# Mutating a minibinder against SdhE

The target is the FAD assembly factor SdhE from Sulfuricella.

Target sequence: MISEEENSVGDLTPCPSPLTHHSRIRWDCRRGMLELDIVLARFMEQNFERLTQQEVEAFKELLAYSDPDLWGLLQSTDTGVDDNVRKVLLLLRQY

Starting binder sequence: MIAEVYRLLDRGDADGVVRLIDSLDPESEEPEDAFMAAILKAYRLGRREMALSFARLRLESLERRDIDSYYGRKQYRHYSNMVRQLEQ

The two are predicted to dock like this:
């Protein structure tokens, strides 16, 4: 008998989704860790629309981190990060 | 709309938030934005049980919809994680 891959689970829709590139970023900001969700929601509301394209790419790289790693970066001041990442981290840390 | 959510929560009026959400177009993105604002604001106010109630209510509303899409499952996972954190 076949190994039935429930191909329908999780991979059945290539996403021609009404979600735009920016909407996907908004979704990636929703992590389920409340402390991060607060920081990311404020950033999306106050800062995201003013980012340069290079800063948007830097933000996307940060969103690829795990929750503990991203939270750790936000609590750290000593990183060897490039200028675009540094700029985004500074904006994320605004109160 | 979000400002009204905040104003109601500053007064502790959780039922007012539910009524406001029920008045929104369910086919728009507004209910999602209102739920997120309510959960995060209640949490910031130290109202852990209120935040939990909103997160559970959002999960219930998602269960009544078809959640077999990629985005529906992502929403469900997100709010499930919030519920787990708030229950601890």

Every structure and every change in binding described here is a computed prediction that no experiment has checked.

## Binder helices 3 and 5

The first trial uses the starting design as its template, meaning the best design so far. Tyrosine 43 to methionine with histidine 78 to lysine is predicted to be very unfavorable for binding. In the template, Tyr43 on helix 3 lies against the target's Leu34 and Ile38 and hydrogen-bonds to its Glu35, while His78 on helix 5 rests against target Arg30 and Arg31. The variant has no reliable bound pose. Losing the tyrosine ring and putting a positive charge beside arginines could both hurt, but their effects cannot be separated.

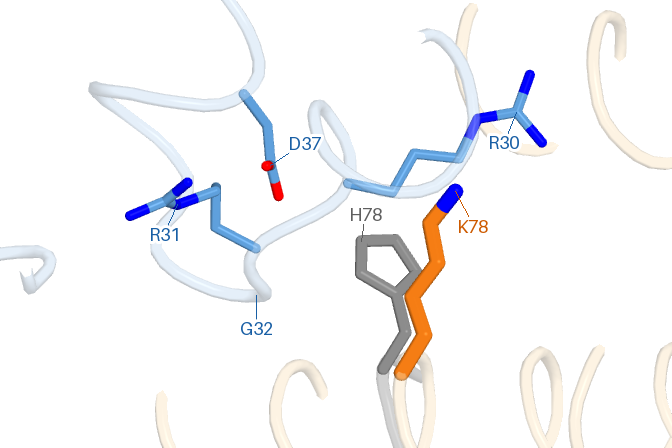
Histidine 78 to lysine, overlaid on the template's pose, with the old side chain gray, the new one orange and target Arg30, Arg31, Gly32 and Asp37 blue. Only one of the repeated predictions is pictured each time, with dashes for its possible hydrogen bonds; the text counts only contacts that most of the models share.

The predicted effect of tyrosine 70 to glutamate with glutamine 85 to valine is a large reduction in binding. Binder Tyr70 has no lasting contact with the target, whereas Gln85 touches target Leu34 and hydrogen-bonds to its backbone and to Glu35. Valine's side chain cannot form such bonds, which makes it the likelier cause, although the variant cannot be placed well enough to check.

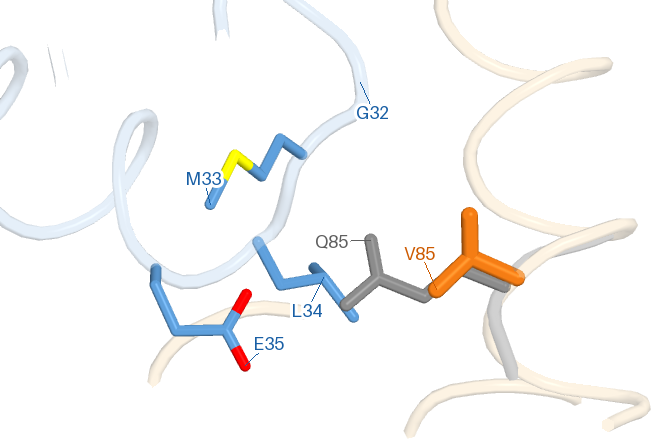
Glutamine 85 to valine, overlaid on the template's pose beside target Gly32, Met33, Leu34 and Glu35.

If we mutate aspartate 33 to tryptophan and leucine 40 to isoleucine, we see much looser predicted binding. The template's Asp33 forms salt bridges with target Arg26 and Arg30, and its Leu40 sits against target Asp37 and Ile38. The new contacts are uncertain. Tryptophan removes a complementary charge and isoleucine branches closer to the helix backbone, so either could spoil the fit.

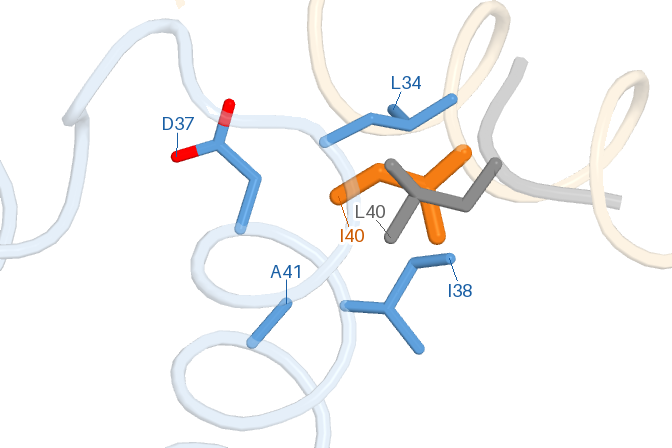
Leucine 40 to isoleucine near target Leu34, Asp37, Ile38 and Ala41.

## Around target Trp27 and Arg30

With glutamine 75 to methionine, the binder is expected to hold the target about as before, and the template is kept. Gln75 on helix 5 touches target Trp27, while methionine finds no consistent partner. This particular contact therefore seems to contribute little.

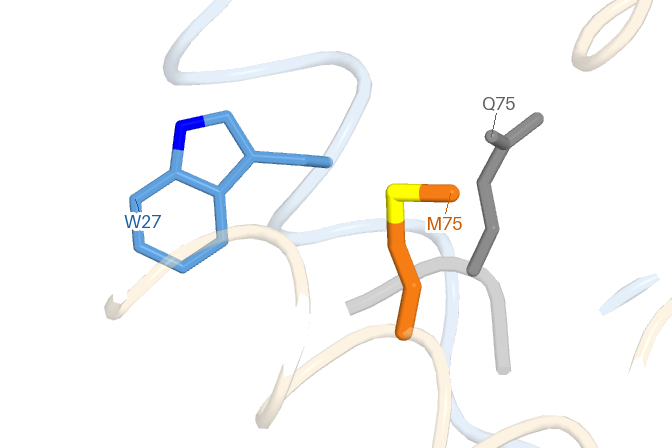
Glutamine 75 to methionine near target Trp27.

Glutamate 32 to isoleucine is computed to be roughly neutral for binding and is not carried forward. Binder Glu32 forms a salt bridge with target Arg30. Isoleucine gives up the charge pairing but lies against both Arg30 and Trp27. The pose shifts, and binder Lys74, His78 and Asn81 lose their packing against target Trp27, Arg30 and Gly32, respectively. New nonpolar contact may offset these losses.

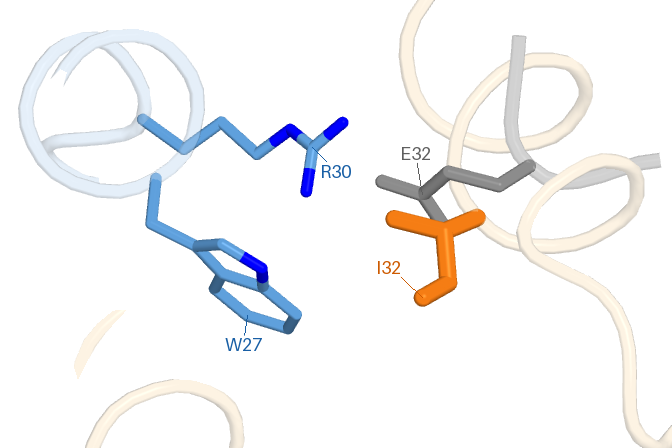
Glutamate 32 to isoleucine beside target Trp27 and Arg30.

Judged against the template, glutamate 32 to glutamine with arginine 73 to tryptophan reduces predicted binding. Glutamine cannot keep the salt bridge to target Arg30, and binder Arg73 has no stable target contact to lose. Since isoleucine is tolerated at position 32, lost charge alone is an incomplete explanation, and the variant's uncertain pose offers no better one.

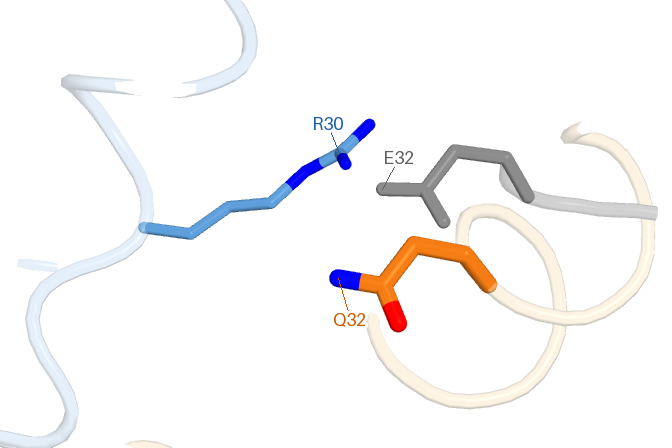
Glutamate 32 to glutamine beside target Arg30.

## Along the target helix from Leu34 to Arg42

If we mutate arginine 44 to valine, modelled binding becomes much looser. Binder Arg44 leans on target Ile38 but also lies near target Arg42, a like charge. Valine would remove that repulsion, yet no dependable pose emerges. It may be too short to reach Ile38, and its branched side chain is also less suited to a helix.

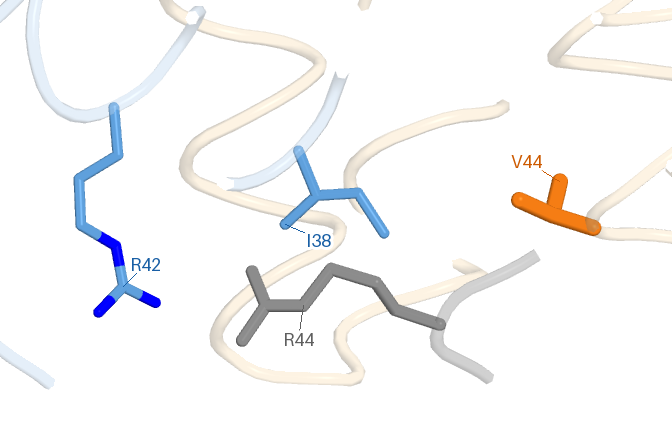
Arginine 44 to valine, overlaid on the template's pose near target Ile38 and Arg42.

With glutamine 85 to methionine, the binder is predicted to bind far less avidly. Methionine has similar reach but lacks the amide that bonds to target Glu35 and the Leu34 backbone, and its own contacts are unresolved. This single mutation suggests that position 85 needs hydrogen bonding as well as length.

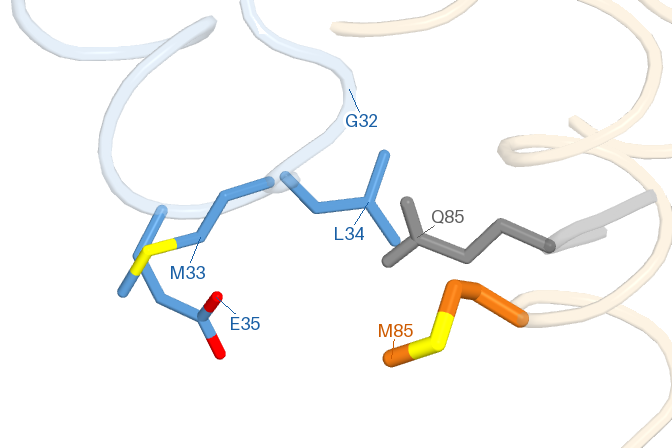
Glutamine 85 to methionine near target Gly32, Met33, Leu34 and Glu35.

Leucine 40 to methionine is unfavorable for predicted binding. Leucine fits against target Asp37 and Ile38, while the methionine variant settles into no clear position. Both residues are hydrophobic, so leucine's particular shape probably matters.

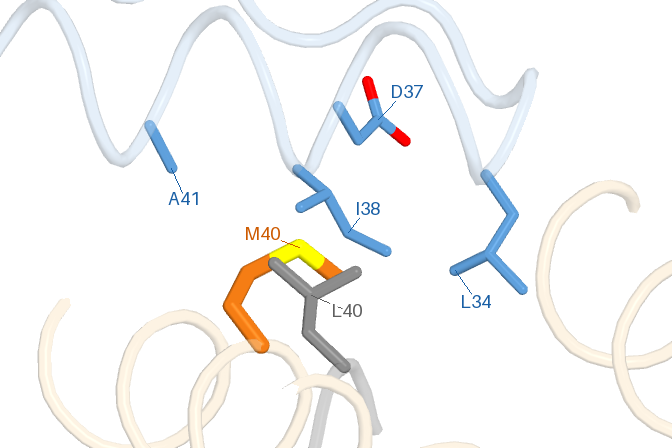
Leucine 40 to methionine near target Leu34, Asp37, Ile38 and Ala41.

The computed effect of tyrosine 43 to phenylalanine with glutamine 85 to threonine is a large reduction in binding. Both original residues hydrogen-bond to target Glu35. Phenylalanine lacks the necessary hydroxyl, and threonine may be too short to replace glutamine. The variant has no trustworthy pose, and the loss cannot be assigned to either mutation.

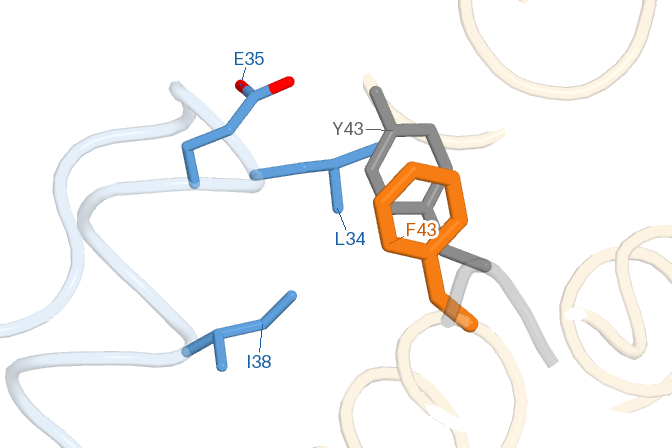
Tyrosine 43 to phenylalanine near target Leu34, Glu35 and Ile38.

If we mutate methionine 36 to tyrosine and arginine 44 to methionine, we see much tighter predicted binding, and this variant becomes the template. Binder Met36 touches target Arg30. Tyrosine keeps that contact and also reaches target Asp37, forming a hydrogen bond with it. Binder Met44 preserves the contact with target Ile38 without placing a positive charge near Arg42. The pose shifts, easing binder Asn81 away from target Gly32.

Either mutation could drive the gain. The earlier valine result suggests that removing the charge at position 44 is not enough, and that any benefit there depends on a side chain that still fits against Ile38.

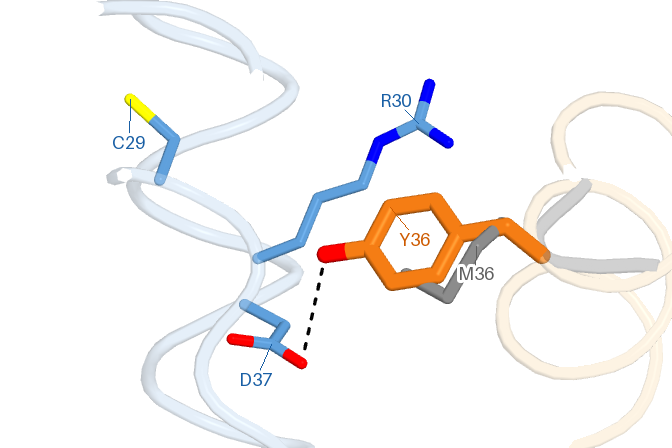
Methionine 36 to tyrosine near target Cys29, Arg30 and Asp37, with the previous binder overlaid on the new pose.

With tyrosine 43 to leucine, the new template is expected to bind far less avidly. Leucine offers neither the broad ring that covers target Leu34 and Ile38 nor the hydroxyl that bonds to Glu35, and the variant cannot be placed reliably. Hydrophobic character alone appears insufficient here.

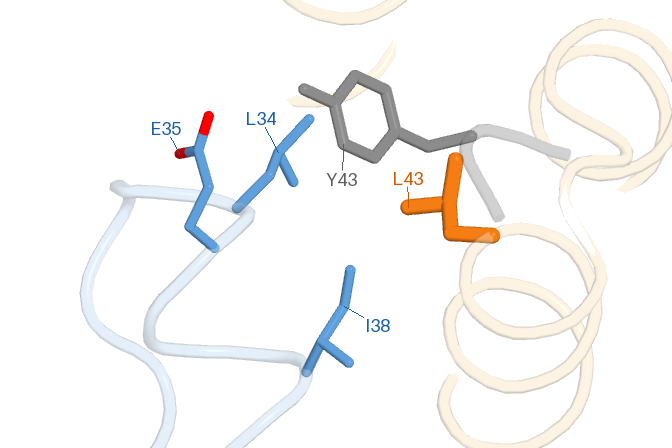
Tyrosine 43 to leucine near target Leu34, Glu35 and Ile38.

## The target's Arg30 to Met33 loop and its flanking helices

Asparagine 81 to serine is predicted to be favorable for binding and joins the template. Asn81 on helix 5 only grazes target Gly32, whereas serine hydrogen-bonds to that residue's backbone. Binder Gln85 also gains a bond to the same backbone. Glycine leaves its main chain exposed, and a small polar side chain may let the binder approach it at a better angle.

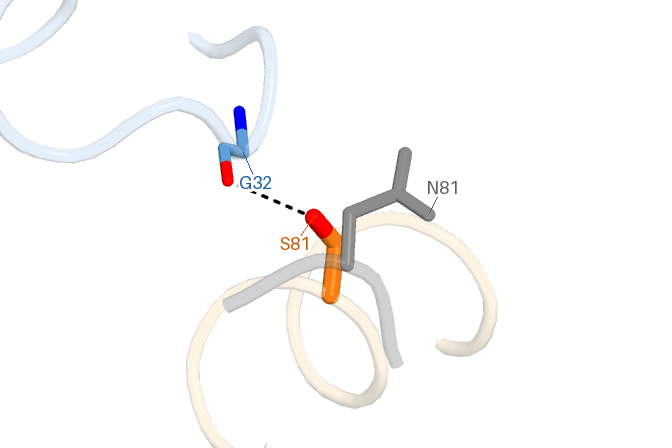
Asparagine 81 to serine beside target Gly32.

The effect of leucine 40 to lysine, judged against this template, is a reduction in predicted binding. Lysine still lies against target Asp37 and Ile38, but forms no salt bridge with the aspartate. Some packing is gained elsewhere, yet binder Tyr36 loses its hydrogen bond to target Asp37, binder His78 its bond to the target's Arg30 backbone, and binder Glu29 its salt bridge to target Arg26. An apparently complementary charge may thus unsettle the polar contacts around it.

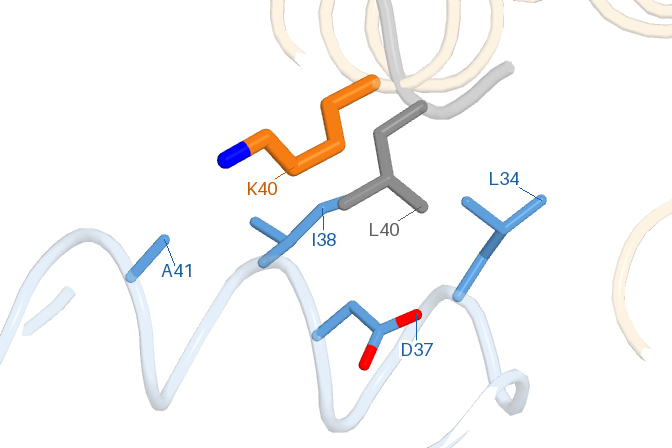
Leucine 40 to lysine near target Leu34, Asp37, Ile38 and Ala41.

If we mutate lysine 74 to tryptophan, computed binding is much looser. Binder Lys74 only brushes target Trp27, Asp28 and Arg30, while the new ring rests against Trp27. These contacts do not explain the loss, but they show that added packing need not improve a design.

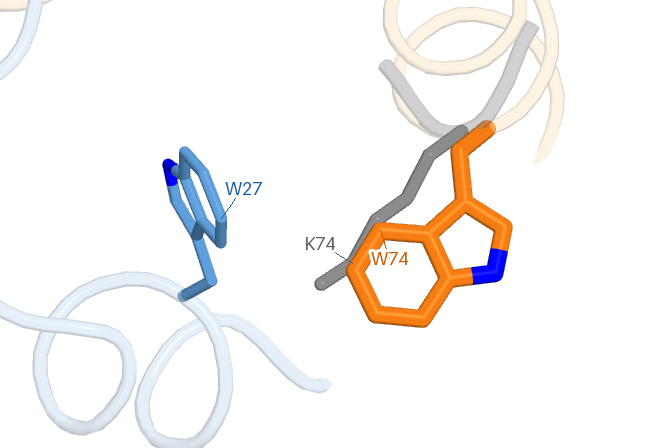
Lysine 74 to tryptophan beside target Trp27, with the previous binder overlaid on the new pose.

With aspartate 33 to alanine, the binder is predicted to bind far less avidly. The salt bridges to target Arg26 and Arg30 disappear, and alanine makes no lasting contact in their place. Binder His78 also loses its backbone bonds to target Arg30 and Arg31 and its contact with Gly32. Gains elsewhere, including a bond from binder Gln85 to target Glu35, evidently do not compensate. Asp33 probably anchors the arginines and helps align the neighboring loop.

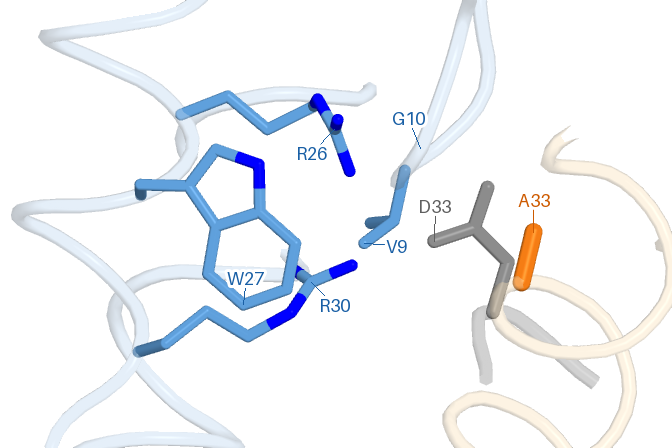
Aspartate 33 to alanine near target Arg26, Trp27 and Arg30.

Tyrosine 43 to phenylalanine, now on its own, is unfavorable for modelled binding. The ring still covers target Leu34 and Ile38, but its hydrogen bond to Glu35 is gone. Binder Gln85 picks up a bond to Glu35 while losing that to the target's Gly32 backbone, and binder His78 loses its bond to the Arg31 backbone. The penalty is smaller than leucine's on the previous template, suggesting that both ring and hydroxyl contribute.

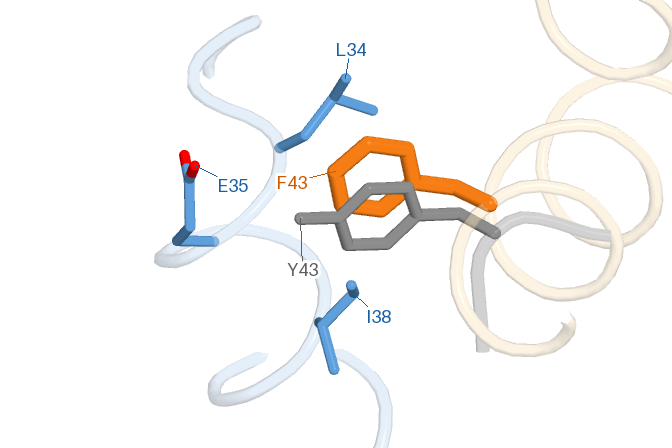
Tyrosine 43 to phenylalanine beside target Leu34, Glu35 and Ile38.

The predicted effect of histidine 78 to asparagine is an improvement in binding, and the mutation is kept. Like histidine, asparagine bonds to the backbone of target Arg30 and lies against Arg31 and Gly32, although the bond to the Arg31 backbone is lost. Meanwhile, binder Lys74 gains backbone bonds to target Trp27 and Arg30, and binder Tyr43 adds packing against target Glu35. The smaller residue may help mainly by letting its neighbors settle against the target.

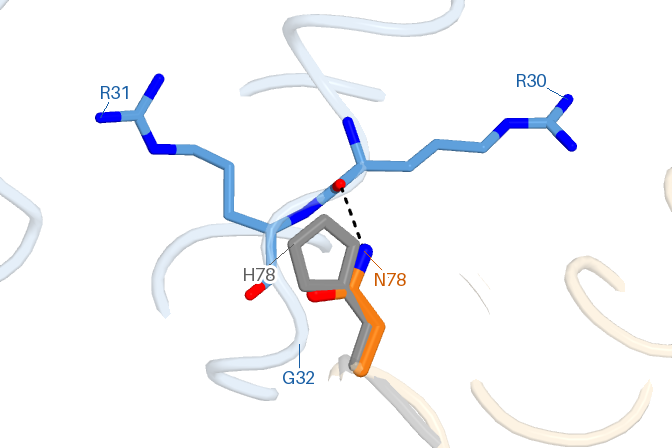
Histidine 78 to asparagine near target Arg30, Arg31 and Gly32, with the previous binder overlaid on the new pose.

## What SdhE wants from a binder

The best design combines methionine 36 to tyrosine, arginine 44 to methionine, histidine 78 to asparagine and asparagine 81 to serine. It is predicted to bind much better than the starting design, with a confidently modelled interface.

Final binder sequence: MIAEVYRLLDRGDADGVVRLIDSLDPESEEPEDAFYAAILKAYMLGRREMALSFARLRLESLERRDIDSYYGRKQYRNYSSMVRQLEQ

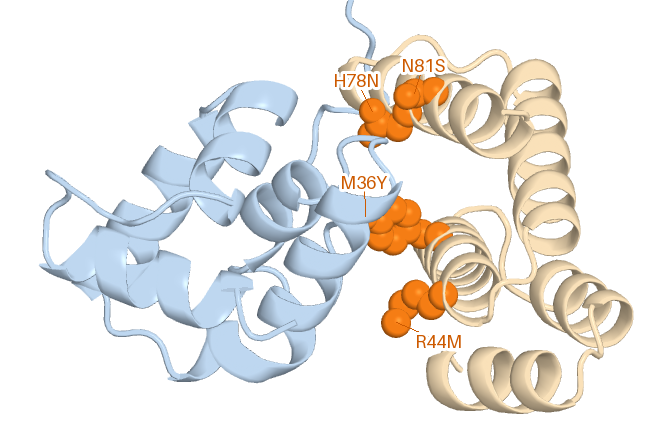
The final complex, with the target pale blue, the binder pale orange and the side chains that differ from the start shown as orange spheres.

On binder helix 3, the predictions favor an acidic residue at position 33 to pair with target Arg26 and Arg30, leucine at 40 against target Asp37 and Ile38, and tyrosine at 43 to cover target Leu34 and Ile38 while bonding to Glu35. Tyr36 and Met44 are favored as a pair, the first bonding to target Asp37 and the second offering a long, uncharged side chain to target Ile38.

On helix 5, they favor polar side chains that bond to the target's backbone in and around the loop: compact asparagine at 78, serine at 81 and the longer glutamine at 85, supported by lysine at 74. Elsewhere the binder has some latitude, with isoleucine tolerated at 32 and methionine at 75 in the starting design.

The predictions argue against removing the charge at binder position 33, dropping the ring or hydroxyl at 43, or making 85 nonpolar. They also disfavor methionine or lysine at 40, valine at 44 and tryptophan at 74.